# Substitutions in a nanobody directed at a Cro/CI family transcriptional regulator

The target was a Cro/CI family transcriptional regulator, or possibly one domain of it. Its binding site was largely helical, with contributions from loops and the amino terminus.

Target sequence: MQIVLYQLRKQNDISQEKMADVIGKTSVSYRNKELGRTDFSSSEMFKIANFFHKSISEIFIDNTTQSVN

Starting nanobody: QVQLVESGGGLVQAGGSLRLSCAVSGRTVSTNASGWFRQAPGKEREFVATIFPGDGFTLYADSVKGRFTISRDTAKNMVFLQMNSLKIEDTALYYCAVDDPSVPGEYPDDKGYAYWGQGTQVTVSS

Predicted structure:
């Protein structure tokens, strides 16, 4: 799950539908990406970073560095 | 066919503890968000807790933070709610719920969950 993105979106009272519009996808597609069922593309991550005026590293966690132990 | 079966409800004195269980079939708790909701008589159903798929990040309603703990057993495909320091206002019918990847909805909103159990009654007495 993209926990930082979720928290940032909820803190700013922004809907999944609005975020889907930012990346040009459906609300269902955005929801699945935010939950970590599917990945954001690099283009999508840049669009979100620009929308929040933050860097990609401030918003997106690298799921490959999460514990595999 | 998706089925959710809650158990573990009952009568308990204020300050006591209960553990609710939810047996899930037809969906997996490792890949779907699972949540607990509750509804007191004459009130709207309210969010209690959610555990997210994958990493198992958890959210709680402010009214239960520090008292309730959501957890899951992915091998048994079960979701749990440990309820400690119970208060009279915790009296409600408690529902287990699981999401679906094809259904839109916000967390912790009940619209984010596609499948629901029948509920288990928790009654807290003074």
């Amino acid at each position: 799950m993209q926990i930082v993105l979720y928290q940032l979106r909820k803190q700013n009272d922004i809907s999944q539908e609005k975020m889907a519009d930012v990346i040009g996808k459906t609300s269902v597609s955005y929801r699945n990406k935010e939950l970590g069922r599917t990945d954001f593309s690099s283009s999508e991550m840049f669009k979100i970073a620009n929308f929040f005026h933050k860097s990609i590293s401030e918003i997106f966690i690298d799921n490959t560095t999460q514990s595999v132990n | 066919q998706v089925q959710l079966v809650e158990s573990g409800g009952g009568l308990v004195q204020a300050g006591g503890s209960l553990r609710l269980s939810c047996a899930v079939s037809g969906r997996t708790v490792s890949t779907n968000a699972s949540g607990w909701f509750r509804q007191a008589p004459g009130k709207e159903r309210e969010f209690v807790a959610t555990i997210f798929p994958g990493d198992g990040f958890t959210l709680y309603a402010d009214s239960v933070k520090g008292r309730f703990t959501i957890s899951r057993d992915t091998a048994k495909n079960m979701v749990f709610l440990q309820m400690n320091s119970l208060k009279i206002e915790d009296t409600a019918l408690y529902y287990c719920a699981v999401d679906d990847p094809s259904v839109p909805g916000e967390y912790p909103d009940d619209k984010g969950y596609a499948y629901w159990g029948q509920g288990t009654q928790v009654t807290v007495s003074s």

The site combined a nonpolar patch (M1, I3, Y6 and L35) with the basic residues R9, K10, R31 and R37. The nanobody initially laid CDR2 against the patch, while CDR3 met the basic residues and CDR1 reached target R37. Residues are numbered sequentially along each chain, without an antibody numbering scheme.

Each design was made from, and compared with, the best one so far, called the template. All structures and outcomes came from computation, and none was measured experimentally.

## T31→L

With T31→L in CDR1, the nanobody was predicted to bind about as well as before. Binder T31 had hydrogen-bonded to target R37 through its backbone. The leucine design could not be placed reliably, so its contacts offered no explanation, and the template was kept.

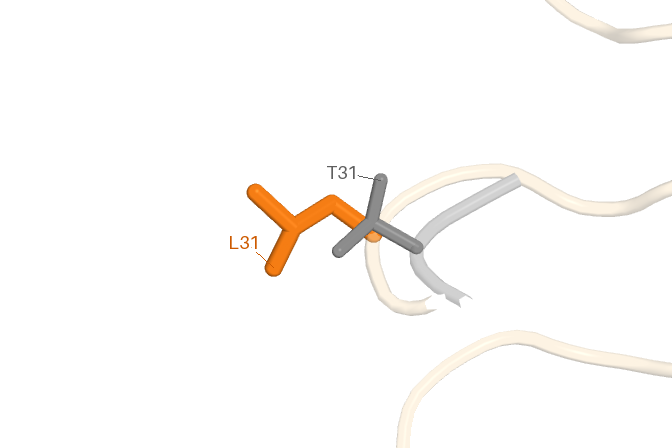
T31→L is shown with the old side chain in gray and the new one in orange; target residues, blue in close-ups, are too distant to appear here. Throughout, dashed lines are the polar contacts of just the one model drawn; only those that persist from model to model count as bonds in the text.

## T31→K

T31→K also left predicted binding essentially unchanged and was not adopted. Lysine preserved the backbone hydrogen bond to target R37. A contact made by the main chain plausibly explains why such different side chains fared alike.

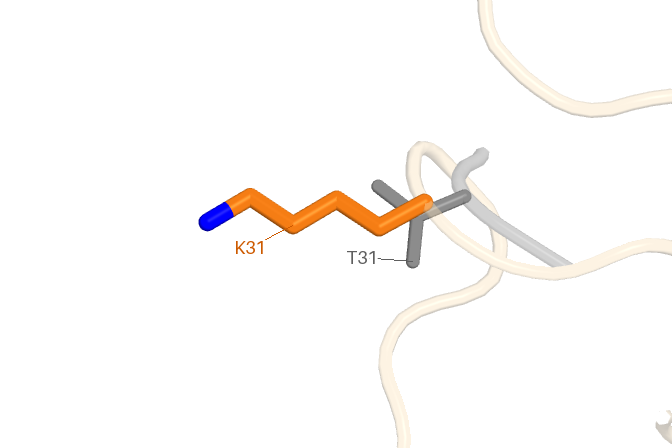
T31→K is shown, with no target residue near enough to be drawn.

## N32→T/F52→Y

The N32→T/F52→Y design was predicted to bind worse and was set aside. Binder N32 had only grazed target R37, whereas F52 in CDR2 had rested against target M1 and L35. No dependable pose emerged afterwards. A hydroxyl may have suited that nonpolar surface poorly, but neither substitution was tested alone.

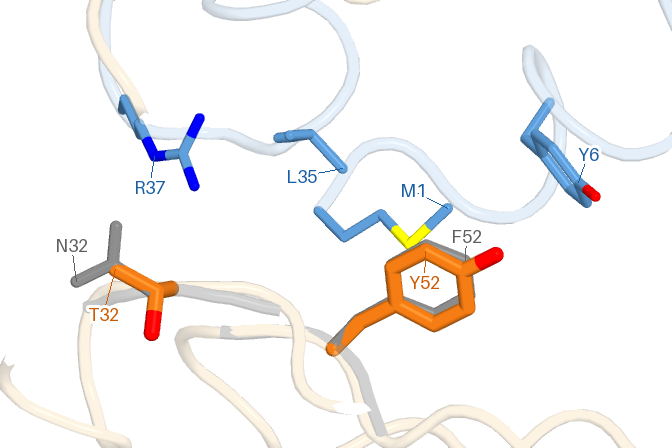
N32→T/F52→Y is overlaid on the template's pose, with target M1, Y6, L35 and R37.

## Y107→F

Y107→F in CDR3 gave a design predicted to bind far better, which became the template. Like tyrosine, phenylalanine lay against target R31 and L35 and made backbone hydrogen bonds to target Y6 and K10. The hydroxyl's bond to R31 disappeared, but that arginine gained packing from binder D99 and a backbone hydrogen bond from binder D100. In these surroundings, removing the hydroxyl may have let the loop settle more favorably around the arginine.

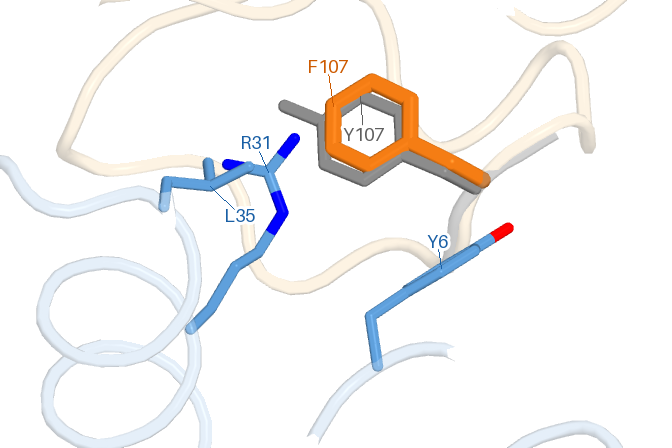
Y107→F is shown beside target Y6, R31 and L35.

## P53→Y/D55→F

Carrying P53→Y/D55→F in CDR2, the nanobody was expected to bind far worse, and the pair was dropped. Proline had leaned on target L35, while tyrosine merely brushed M1. Phenylalanine turned the aspartate's marginal contact with target M1 and I3 into packing that extended to I61, N63 and Q66. CDR1 contacts also rearranged, and binder D99 stopped packing against target R31. The added hydrophobic contact apparently did not repay these disturbances or the loss of proline's rigidity.

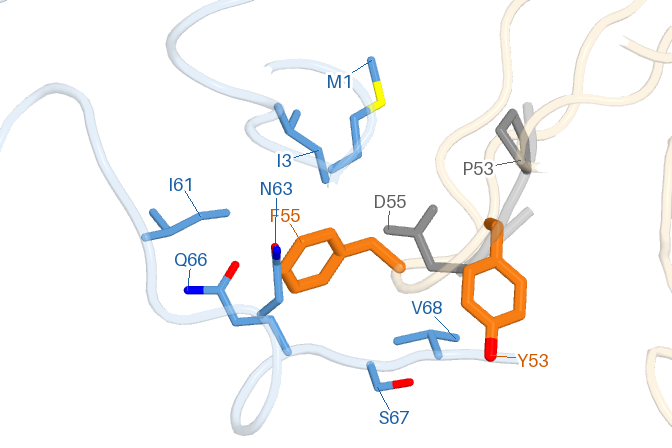
P53→Y/D55→F is shown with target residues including M1, I3, I61, N63 and Q66.

## F52→Y/V103→L

Predicted binding was far worse for F52→Y/V103→L, so the template stood. Binder F52 had contacted target M1, Y6 and L35, and the V103 backbone had bonded to target R31. The new complex was too uncertain to interpret. Tyrosine at position 52 had now appeared in two poorer designs, which cast suspicion on it without isolating its effect.

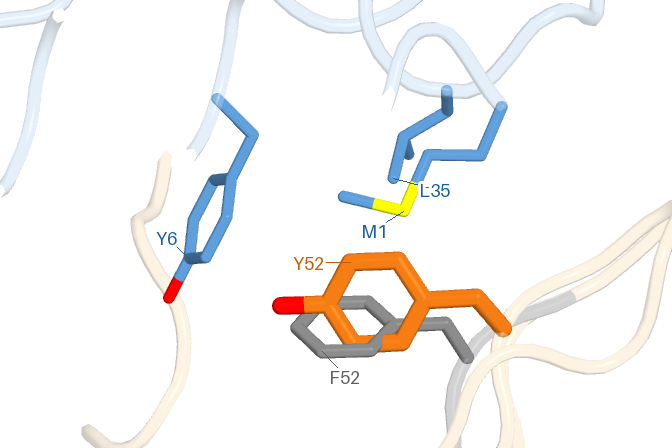
F52→Y is shown beside target M1, Y6 and L35.

## V103→T

The V103→T design was predicted to bind better and was carried forward. Threonine kept the backbone hydrogen bond to target R31 and also packed against it. Binder P104 exchanged its contact with target V28 for a backbone bond to Q16, while the R31 contacts recently gained by binder D99 and D100 lapsed. Threonine is branched like valine but more polar, which may suit a position beside arginine.

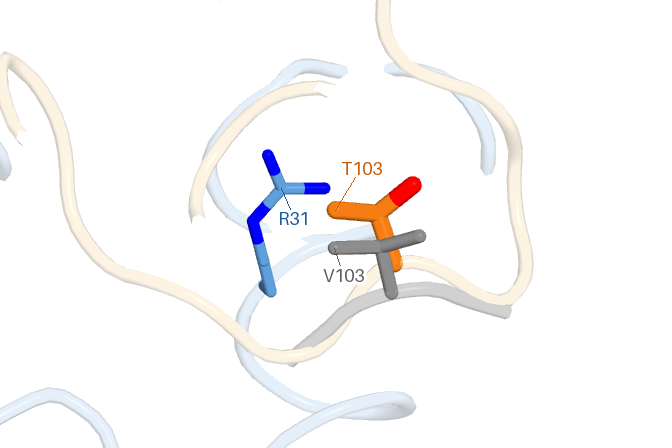
V103→T is shown next to target R31.

## F107→Y

The reversion F107→Y was predicted to bind far worse and was rejected. The hydroxyl again bonded to target R31, but binder F52 and F57 lost their packing against target Y6, and binder P104 lost its bond to Q16. In this template, accommodating the hydroxyl seemed to cost more than its hydrogen bond returned.

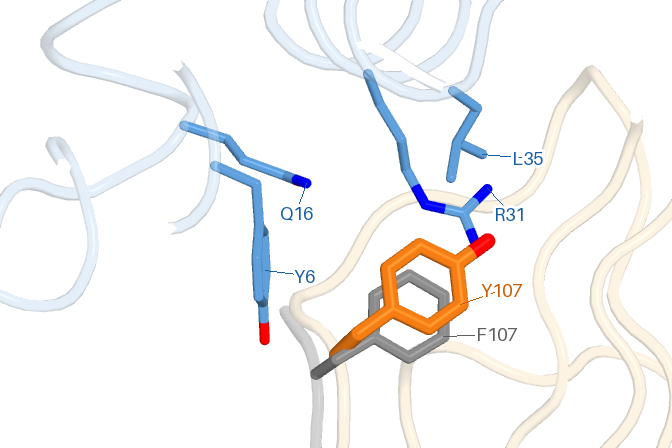
F107→Y is shown among target Y6, Q16, R31 and L35.

## A33→V

A33→V in CDR1 made predicted binding worse, and alanine was retained. Alanine had scarcely reached target R37, whereas valine pressed against L35. Some CDR3 contacts returned, but binder N32 lost a hydrogen bond to target R37, and the contacts gained with V103→T vanished. The extra bulk may have displaced the neighboring loops.

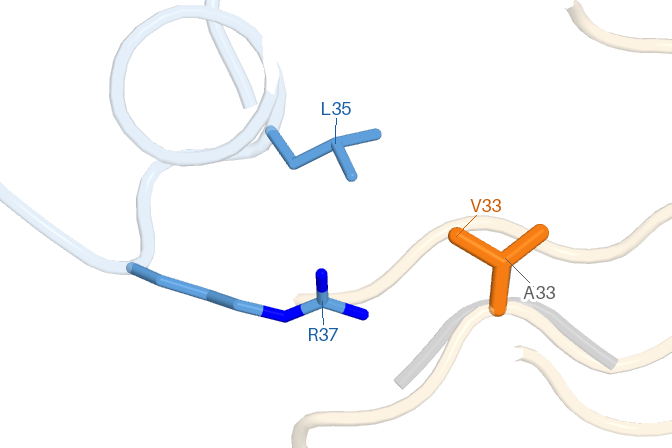
A33→V is shown with target L35 and R37.

## G105→R/F107→L

The design bearing G105→R/F107→L was predicted to bind worse and went no further. The glycine backbone had bonded to target Q16 and R31, but arginine kept only the R31 bond. Leucine retained phenylalanine's packing against target L35 but not against R31. Binder P104 and E106 also lost hydrogen bonds to Q16, suggesting that this stretch of CDR3 fitted less closely, although either substitution could have been responsible.

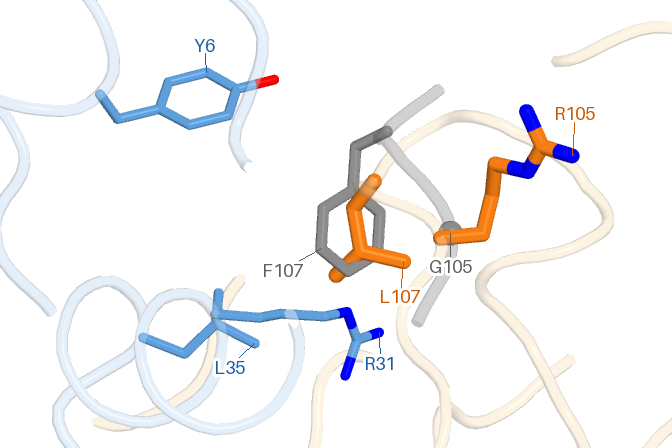
G105→R/F107→L is shown beside target Y6, R31 and L35.

## E106→D

E106→D made no appreciable difference to predicted binding, and glutamate stayed. Both acids formed salt bridges with target R9 and K10 and contacted Q16. The shorter aspartate lay near the like-charged target E34, and binder F52 and F57 lost their packing against target Y6. The preserved salt bridges may have mattered more than these shifts.

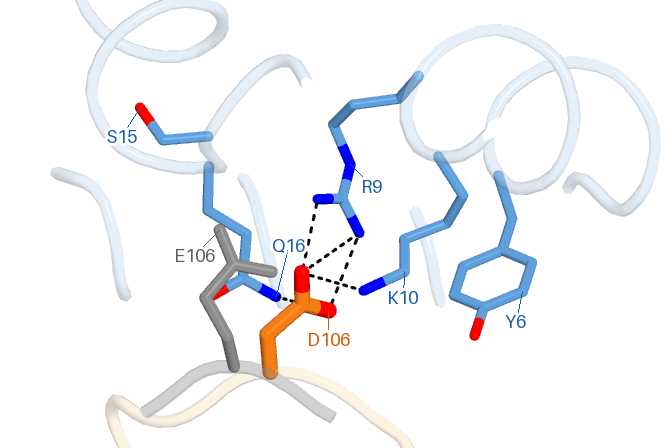
E106→D is shown with target Y6, R9, K10, S15 and Q16.

## P101→G/G105→L

Far worse binding was predicted for P101→G/G105→L, which was discarded. Binder P101 had rested on target R37 and made a backbone bond to target N32, while binder G105 had bonded to Q16 and R31. The design had no trustworthy pose. Proline restricts a backbone and glycine permits unusual turns, so replacing both may have altered the shape of CDR3.

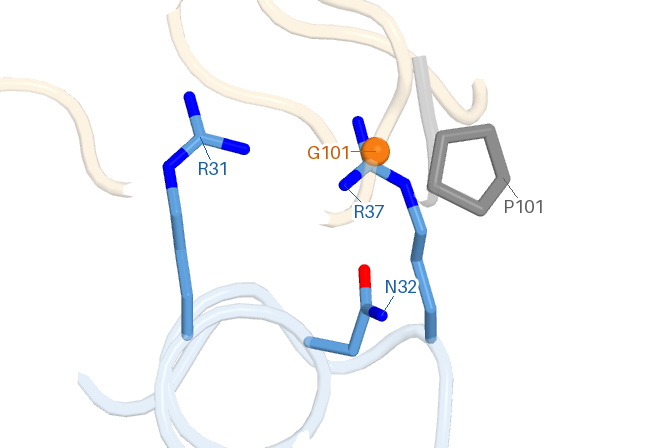
P101→G is overlaid on the template's pose, with target R31, N32 and R37.

## F52→M/F107→Y

With F52→M/F107→Y, the nanobody was predicted to bind better, and this design became the template. Methionine contacted target M1 alone, relinquishing Y6 and L35. Binder Y107 kept the ring's contacts with target R31 and L35, extended them to M1, Y6 and E34, and hydrogen-bonded to E34.

F107→Y alone had been strongly unfavorable on the same template, so the difference lay with position 52. The flexible methionine probably left room for tyrosine to sit differently and find a new partner for its hydroxyl.

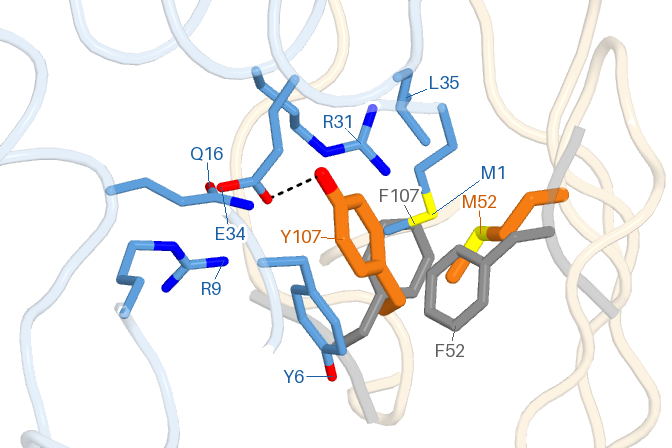
F52→M/F107→Y is shown among target M1, Y6, R9, Q16, R31, E34 and L35.

## N32→S/P108→D

The N32→S/P108→D design was expected to bind better, and both substitutions entered the template. Binder N32 had hydrogen-bonded to target R37, which serine hardly touched. Proline had made no consistent target contact, and aspartate just reached K10. Binder R27 also came near the like-charged target R37. These contacts did not explain the gain, although added negative charge near a basic site may have helped.

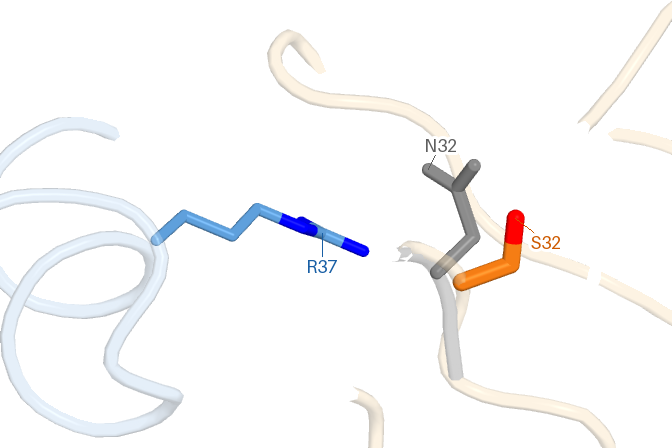
N32→S is shown near target R37.

## P104→V

After P104→V, predicted binding remained about level, and proline was kept. Valine extended proline's contact with target V28 to S27, but backbone hydrogen bonds from binder D100 to target R37 and from binder T103 to target R31 were lost. The gain and losses may have cancelled.

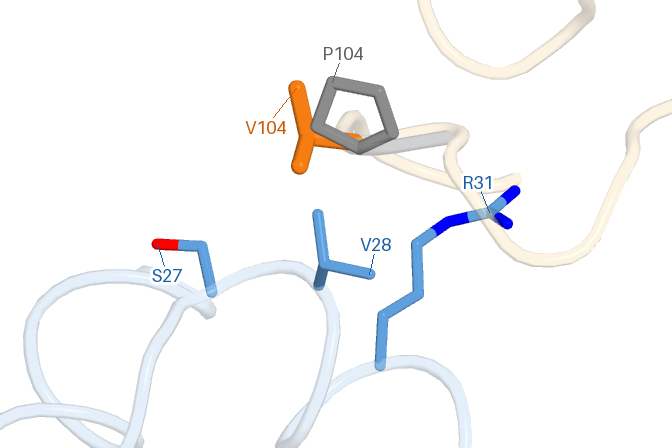
P104→V is shown beside target S27, V28 and R31.

## F57→I/D99→W

The F57→I/D99→W design was predicted to bind far worse and was not retained. Binder F57 had covered target M1, I3 and Y6, and binder D99 had formed salt bridges with target R31 and R37. No reliable placement was obtained. Losing either the aromatic ring or the charge could have accounted for the decline.

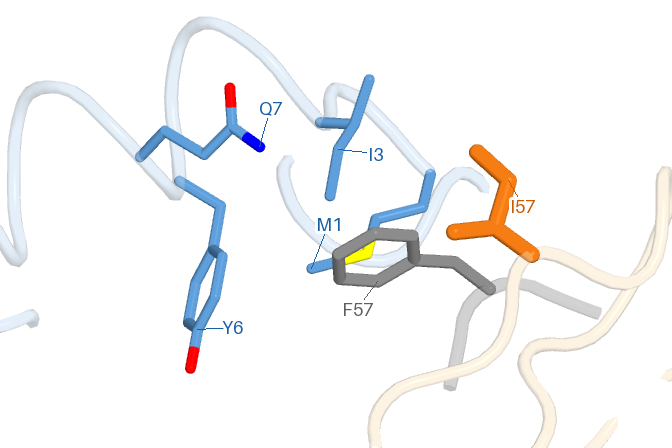
F57→I is shown with target M1, I3, Y6 and Q7.

## The final design: N32→S/F52→M/V103→T/P108→D

The best design overall carried N32→S/F52→M/V103→T/P108→D, with position 107 back at its original tyrosine. It was predicted to bind far better than the starting nanobody, and its interface was modelled with confidence.

Final sequence: QVQLVESGGGLVQAGGSLRLSCAVSGRTVSTSASGWFRQAPGKEREFVATIMPGDGFTLYADSVKGRFTISRDTAKNMVFLQMNSLKIEDTALYYCAVDDPSTPGEYDDDKGYAYWGQGTQVTVSS

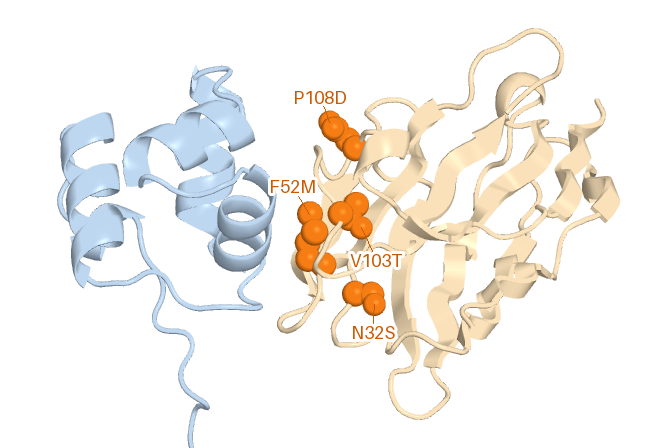
The final complex is shown with the target in pale blue, the nanobody in pale orange and the side chains that differ from the start as orange spheres.

The predictions favored a binder whose CDR3 met the target's basic residues with acids: D99 against R31 and R37, and glutamate or aspartate at 106 against R9 and K10. Backbone hydrogen bonds came from binder P101, T103 and G105, with threonine preferred over valine at 103. Binder S32 and D108 were favored as a pair, while positions 31 and 104 tolerated the replacements tried.

The target's nonpolar patch was covered by binder M52, P53, F57 and L59, together with an aromatic ring at 107. Positions 52 and 107 were best chosen together, since F52 favored phenylalanine at 107 whereas M52 accommodated tyrosine. The predictions disfavored valine at binder position 33, as well as paired substitutions that put tyrosine at 52, enlarged 53 and 55, replaced G105, or removed both the F57 ring and the D99 charge.